Minibinder variants against the AseR repressor

The target is the HTH-type transcriptional repressor AseR from Anaerohalosphaera lusitana.

Target sequence: MLRALGDEGRVRVVLALAEHGELCACQIVELVGLAGSTVSKHLSVLKNAGLVERRKKGRWIHYSFSCGEYGSIVMGYLKHWLDEDEQIVADREKMNEILREDPEIVCRRQKRN

Starting binder sequence: SRRKRKKNYLIFKMFGMMAEDAEREDLRNKKLSKKQMKAFKKFEKEEKKQRKKFKYLSEKEQQKYLKKAQKKMKELLKGNPKLLKAFKILMKIV

This is the structural model for those sequences.
């Protein structure tokens, strides 16, 4: 089992949030294709590091990128090295498809599963 | 895995970049003591040696080096609190 995917998944999550500003938890799960509990753990680490904020929007949890001085520095280094990364490019494209659906629809689909 | 080793290599390069940025910033602010200059030069020399072989190392060997380098980076960045804080955040998330 690839435990490093957990760490790689976390970097993928923060880069997606920095790119799009705010996403619902369901959209993030759809993007990375990891278990919801794993994604939740990643988001908790990012929140505790001061990089994302959690907000309940109706019934669904949303996360936004917290753009502060340290967040900007962190993202500068990550983007410099990862902006053309094969997985990050693929994530960007997949997120465009995910964003064509109403987040409510994405969340309801995942809740049934 | 190939992806994990690619990530380790990017982290390795990021450490080098952050050390260079820290040295440059400390020099600009006239905060660079003789002891600090020697520490930066020593880190740079080791980084150059590792650059030639890092991507050929096993995943485990790469992680072992990065763990040791992380400790040295914290020492190097003491003179730059903003970069030290950003470095600590980066290490929590990668």
């Amino acid at each position: 089992m690839l435990r490093a995917l957990g760490d790689e998944g976390r970097v993928r999550v923060v880069l997606a949030l920095a790119e799009h500003g705010e996403l619902c938890a369901c959209q993030i799960v759809e993007l990375v294709g990891l278990a919801g509990s794993t994604v939740s753990k990643h988001l908790s680490v990012l929140k505790n590091a001061g990089l994302v904020e959690r907000r309940k929007k109706g019934r669904w949890i949303h996360y936004s990128f917290s753009c502060g001085e340290y967040g900007s520095i962190v993202m500068g280094y990550l983007k410099h090295w990862l902006d053309e990364d094969e997985q990050i490019v693929a994530d960007r494209e997949k997120m465009n498809e995910i964003l064509r659906e109403d987040p409510e629809i994405v969340c309801r689909r995942q809740k049934r599963n | 895995s190939r992806r994990k080793r690619k990530k380790n290599y990017l982290i390795f390069k990021m450490f080098g970049m952050m050390a260079e940025d820290a040295e440059r910033e400390d020099l600009r602010n006239k905060k660079l003591s003789k002891k600090q200059m020697k520490a930066f030069k020593k880190f740079e020399k080791e980084e150059k040696k590792q650059r030639k072989k890092f991507k050929y190392l096993s995943e485990k060997e790469q992680q072992k080096y990065l763990k040791k380098a992380q400790k040295k980076m914290k020492e190097l960045l003491k003179g730059n609190p903003k970069l030290l804080k950003a470095f600590k955040i980066l290490m929590k998330i990668v």

All structures and effects described here are computed predictions, and none comes from a binding measurement.

The first variant, A86G, ranks far worse than the starting design, which serves as the initial baseline. Ala86, in binder helix 4, rests against target Ile73, and with glycine there the model finds no reliable placement for the binder. Losing the methyl group probably costs a close fit, and glycine also tends to loosen a helix.

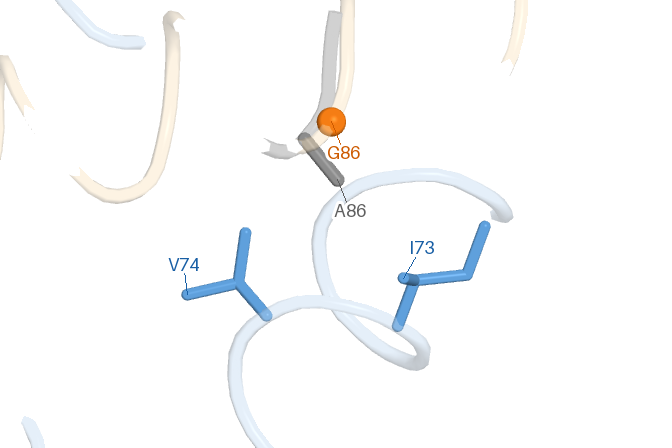
A86G laid onto the earlier design's pose near target Ile73 and Val74, with the old side chain gray, the new one orange and target residues blue. Dashes in these pictures mark polar contacts in a single prediction; a bond that most other predictions lack is treated as absent in the text.

K85L is inferior by the score. Lys85 of binder helix 4 lies against target Tyr70, and leucine does too, so the contacts do not explain the drop. A long, flexible side chain with a charged tip may suit this spot better than a branched hydrophobic one.

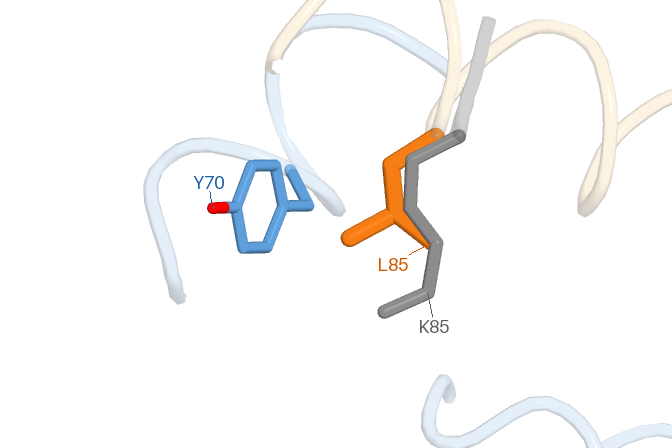
K85L beside target Tyr70.

K82H is predicted to be very damaging. Lys82, also in binder helix 4, touches target Glu69 and Tyr70 and forms a salt bridge with Glu69. Histidine touches both but makes a hydrogen bond in place of the bridge, while binder Lys7 gains a contact with target Gly6. A short, mostly neutral ring may be a poor substitute for a long, positive side chain here.

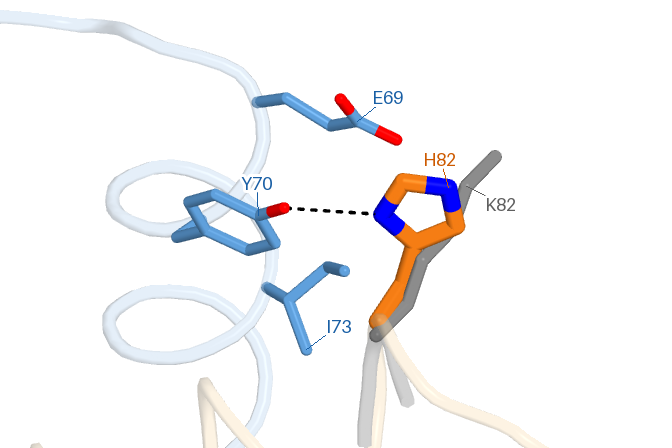
K82H with target Glu69, Tyr70 and Ile73.

With K6R, the modelled interaction gets stronger, and this variant becomes the baseline. Position 6 in binder helix 1 forms a salt bridge with target Asp85 both before and after the edit. Arginine's broad guanidinium group may meet the carboxylate more favorably, although the contacts alone do not show why it helps.

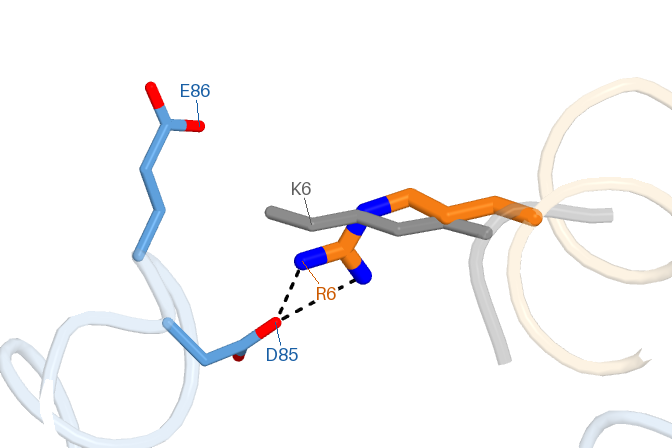
K6R with target Asp85 and Glu86.

I93R ranks far below the baseline. Ile93, at the end of binder helix 4, nestles against target Leu46 and Leu51 and makes a backbone hydrogen bond to target Arg10. The arginine variant has no dependable docked structure. The likely problem is a long, charged side chain forced into a hydrophobic site, with another arginine nearby.

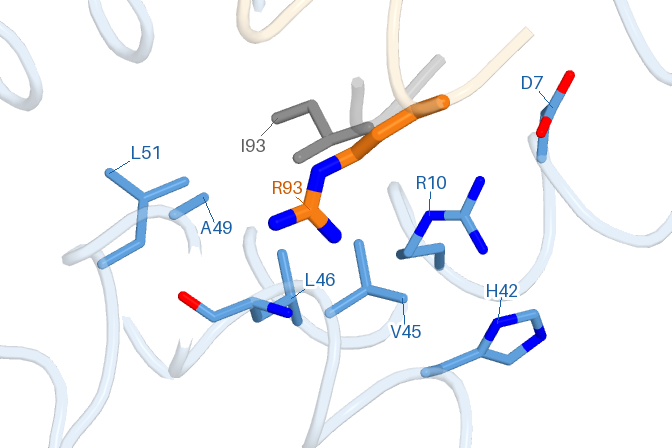
I93R laid onto the earlier design's pose, among target residues including Arg10, Leu46 and Leu51.

L66R is also far inferior by the score. Leu66, in binder helix 3, has no consistent contact with the target, yet replacing it leaves the binder's placement uncertain. No lost interface contact accounts for this. The leucine may help hold the binder's own helices together, a job for which arginine is poorly suited.

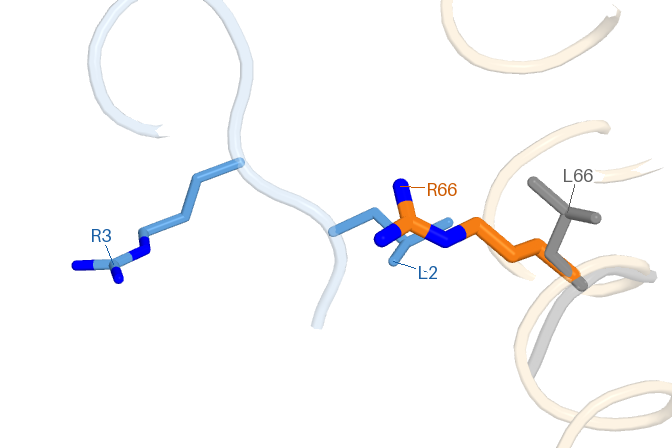
L66R laid onto the earlier design's pose near target Leu2 and Arg3.

For V94E, the prediction is severe damage. Val94, the binder's C-terminal residue, only grazes target Arg10, Val11, Leu78 and Trp81, but with glutamate the model cannot settle on a binding arrangement. These surroundings are largely hydrophobic, so an added carboxylate is probably costly even with Arg10 close by.

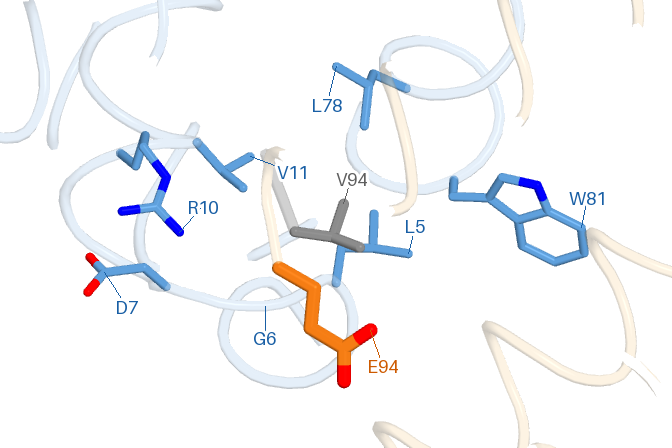
V94E among target residues including Arg10, Val11, Leu78 and Trp81.

K42E ranks about level with the baseline and is not kept. Neither lysine nor glutamate at this position in binder helix 2 makes a lasting target contact, which likely explains why the charge can be reversed. Elsewhere, binder Lys7 picks up target Leu5 and binder Arg6 loses its bridge to Asp85, with little net effect.

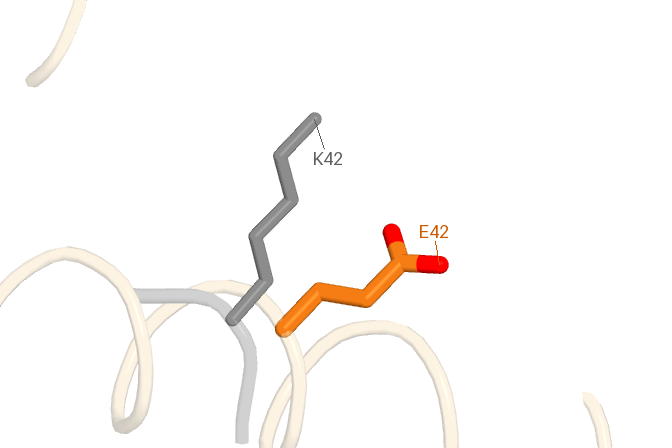
K42E, with no target residue close enough to be drawn.

M14I is superior by the score and joins K6R in the baseline. Met14, in binder helix 1, leans on target Trp81, whereas isoleucine reaches both Trp81 and Tyr77. Its compact, branched side chain appears to fill the space beside the two aromatic rings better.

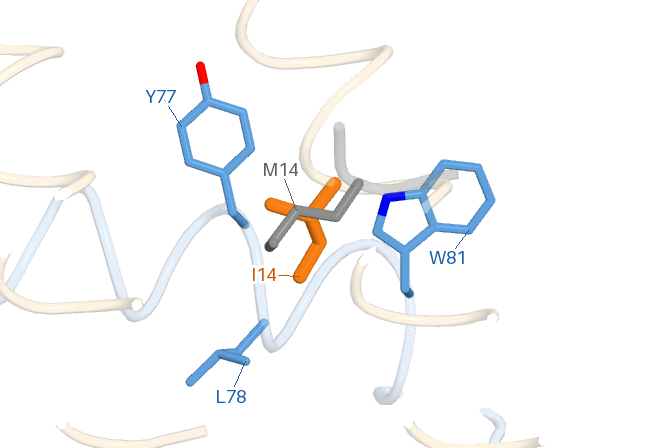
M14I with target Tyr77, Leu78 and Trp81.

K7M is predicted to be advantageous and is carried forward as well. In the baseline, Lys7 of binder helix 1 has no stable hold on the target, while methionine fits against target Gly6, Glu8 and Val11. Its neighbors adjust too. Binder Arg3 gives up a contact with target Arg3 and gains a salt bridge to Glu8, binder Lys4 hydrogen-bonds to the backbone of target Leu5, and binder Ile11 meets that same leucine. An uncharged, flexible side chain seems to let this end of the helix settle onto the target's N-terminal region.

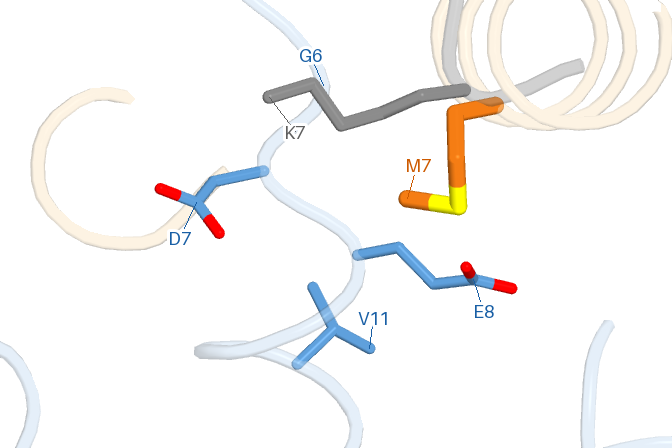
K7M with target Gly6, Asp7, Glu8 and Val11.

K67R leaves the ranking essentially unchanged and is not adopted. Lys67, in binder helix 3, just brushes target Leu2, Arg3 and Ala4. Arginine lies against Leu2 and Leu5 and hydrogen-bonds to the backbone of target Arg3. These added contacts bring no clear benefit, perhaps because this terminal loop is flexible.

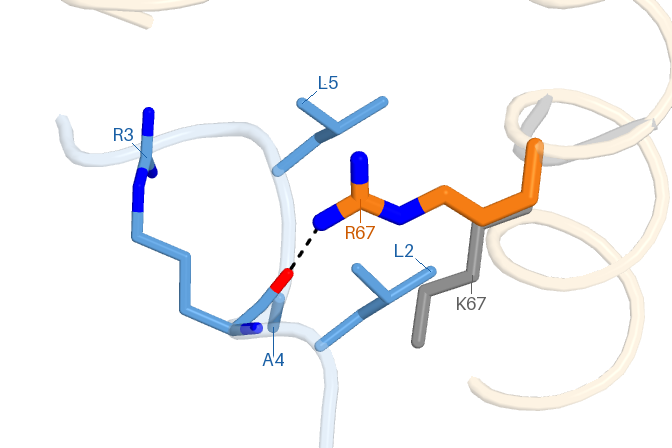
K67R with target Leu2, Arg3, Ala4 and Leu5.

A86W makes the modelled interaction much weaker. The small contact between binder Ala86 and target Ile73 gives way to a complex with no trustworthy arrangement. Tryptophan is probably too bulky to fit between the helices. Together with A86G, this suggests a tight site that needs a side chain but has room only for a small one.

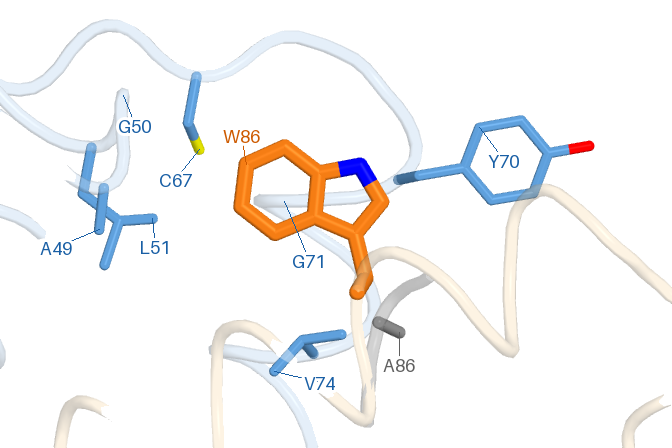
A86W among target residues including Leu51, Tyr70, Gly71 and Val74.

K67V is predicted to be tolerated, with no clear gain, and the baseline stands. Valine trades the lysine's glancing contacts with the target's N-terminal loop for a hydrophobic contact with Leu2. Since lysine, arginine and valine rank alike, binder position 67 seems to demand little in size or charge.

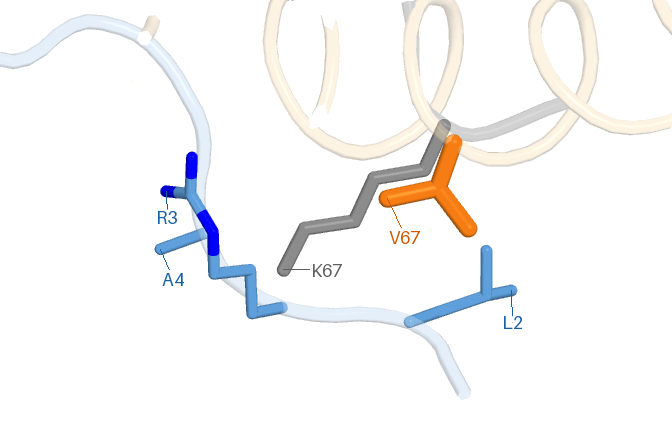
K67V with target Leu2, Arg3 and Ala4.

R3D is about equal to the baseline by the score and is set aside. Arg3 of binder helix 1 lies along target Glu8, forms a salt bridge with it and hydrogen-bonds to target Gln87. Aspartate still touches Glu8, but loses both polar links and brings two negative charges together. The contacts would suggest a penalty, which solvent exposure at the helix end may soften.

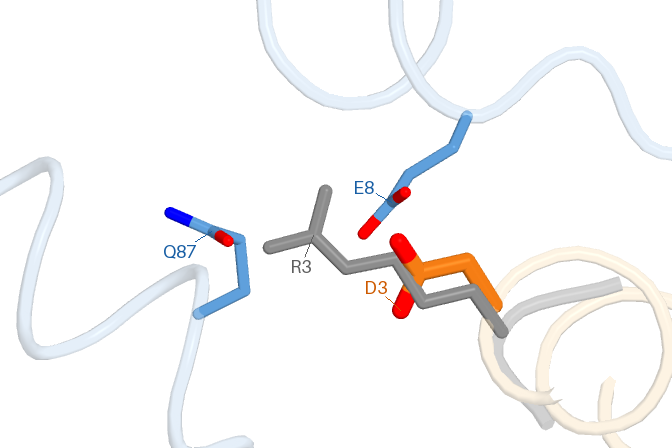
R3D with target Glu8 and Gln87.

With K82R, the modelled interaction holds about steady, so the lysine stays. Binder Lys82 now touches target Glu69, Tyr70 and Ile73 and bridges to Glu69, while arginine keeps only Tyr70 and Ile73. The salt bridge therefore looks dispensable, and its loss alone is unlikely to explain K82H. What lysine and arginine share is length, flexibility and positive charge.

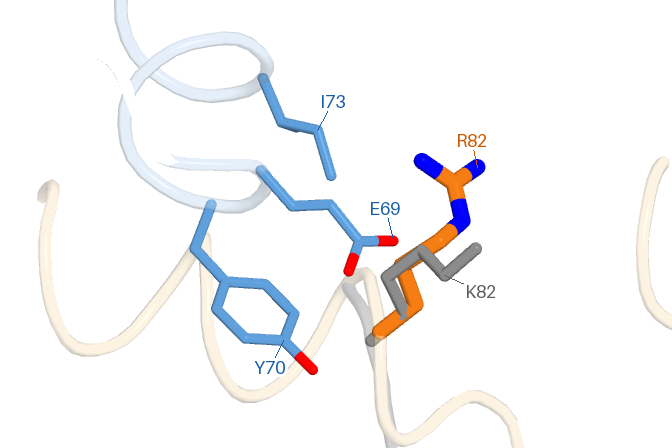
K82R with target Glu69, Tyr70 and Ile73.

Q63P ranks worse and is dropped. Gln63, in binder helix 3, sits against target Ala4 and Leu5 and hydrogen-bonds to the Leu5 backbone. Proline keeps none of these contacts and may also distort the helix. Helix 4 shifts its contacts as well: binder Ile93 leaves target Leu46 for Val11 and Leu78, and binder Lys92 gains a backbone hydrogen bond to target Arg10. Evidently these gains do not make up for the losses.

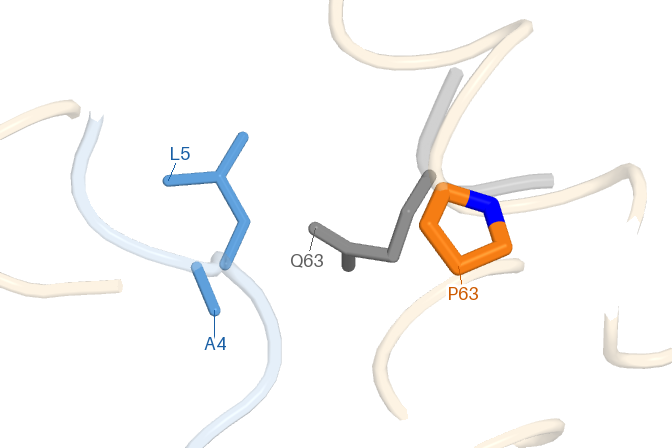
Q63P with target Ala4 and Leu5.

The best design overall carries K6R, K7M and M14I, all in helix 1. It ranks far better than the starting design, and its interface is predicted with confidence.

Final binder sequence: SRRKRRMNYLIFKIFGMMAEDAEREDLRNKKLSKKQMKAFKKFEKEEKKQRKKFKYLSEKEQQKYLKKAQKKMKELLKGNPKLLKAFKILMKIV

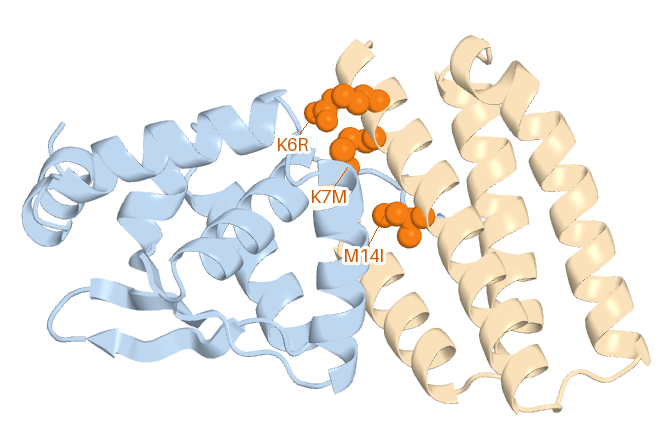
The whole final complex, with the target pale blue, the binder pale orange and the side chains that differ from the start as orange spheres.

The predictions favor a binder that covers the target's hydrophobic surface with helices 1 and 4. In helix 1, Leu10, Ile14, Met17 and Met18 together cover target Tyr77 and Trp81, and Asp21 hydrogen-bonds to Tyr77. Of these, only position 14 was varied, and isoleucine is preferred there. Methionine is favored at binder position 7, against target Gly6, Glu8 and Val11, and arginine at position 6, near the acidic Glu8 and Asp85.

In helix 4, the models favor a long, positive side chain at 82 and lysine over leucine at 85, both beside target Tyr70. They call for a small alanine at 86 against target Ile73, and for hydrophobic residues at 93, against target Leu46 and Leu51, and at the terminal position 94. Binder Ile89 and Leu90, left unedited, cover target Val74 and its neighbors. In helix 3, Gln63 and Leu66 are best retained.

The predictions argue against charge at binder positions 66, 93 and 94, glycine or a bulky ring at 86, histidine at 82 and proline at 63. Positions 3, 42 and 67 tolerate the changes tried, showing that a contact gained or lost at the margin need not alter predicted binding.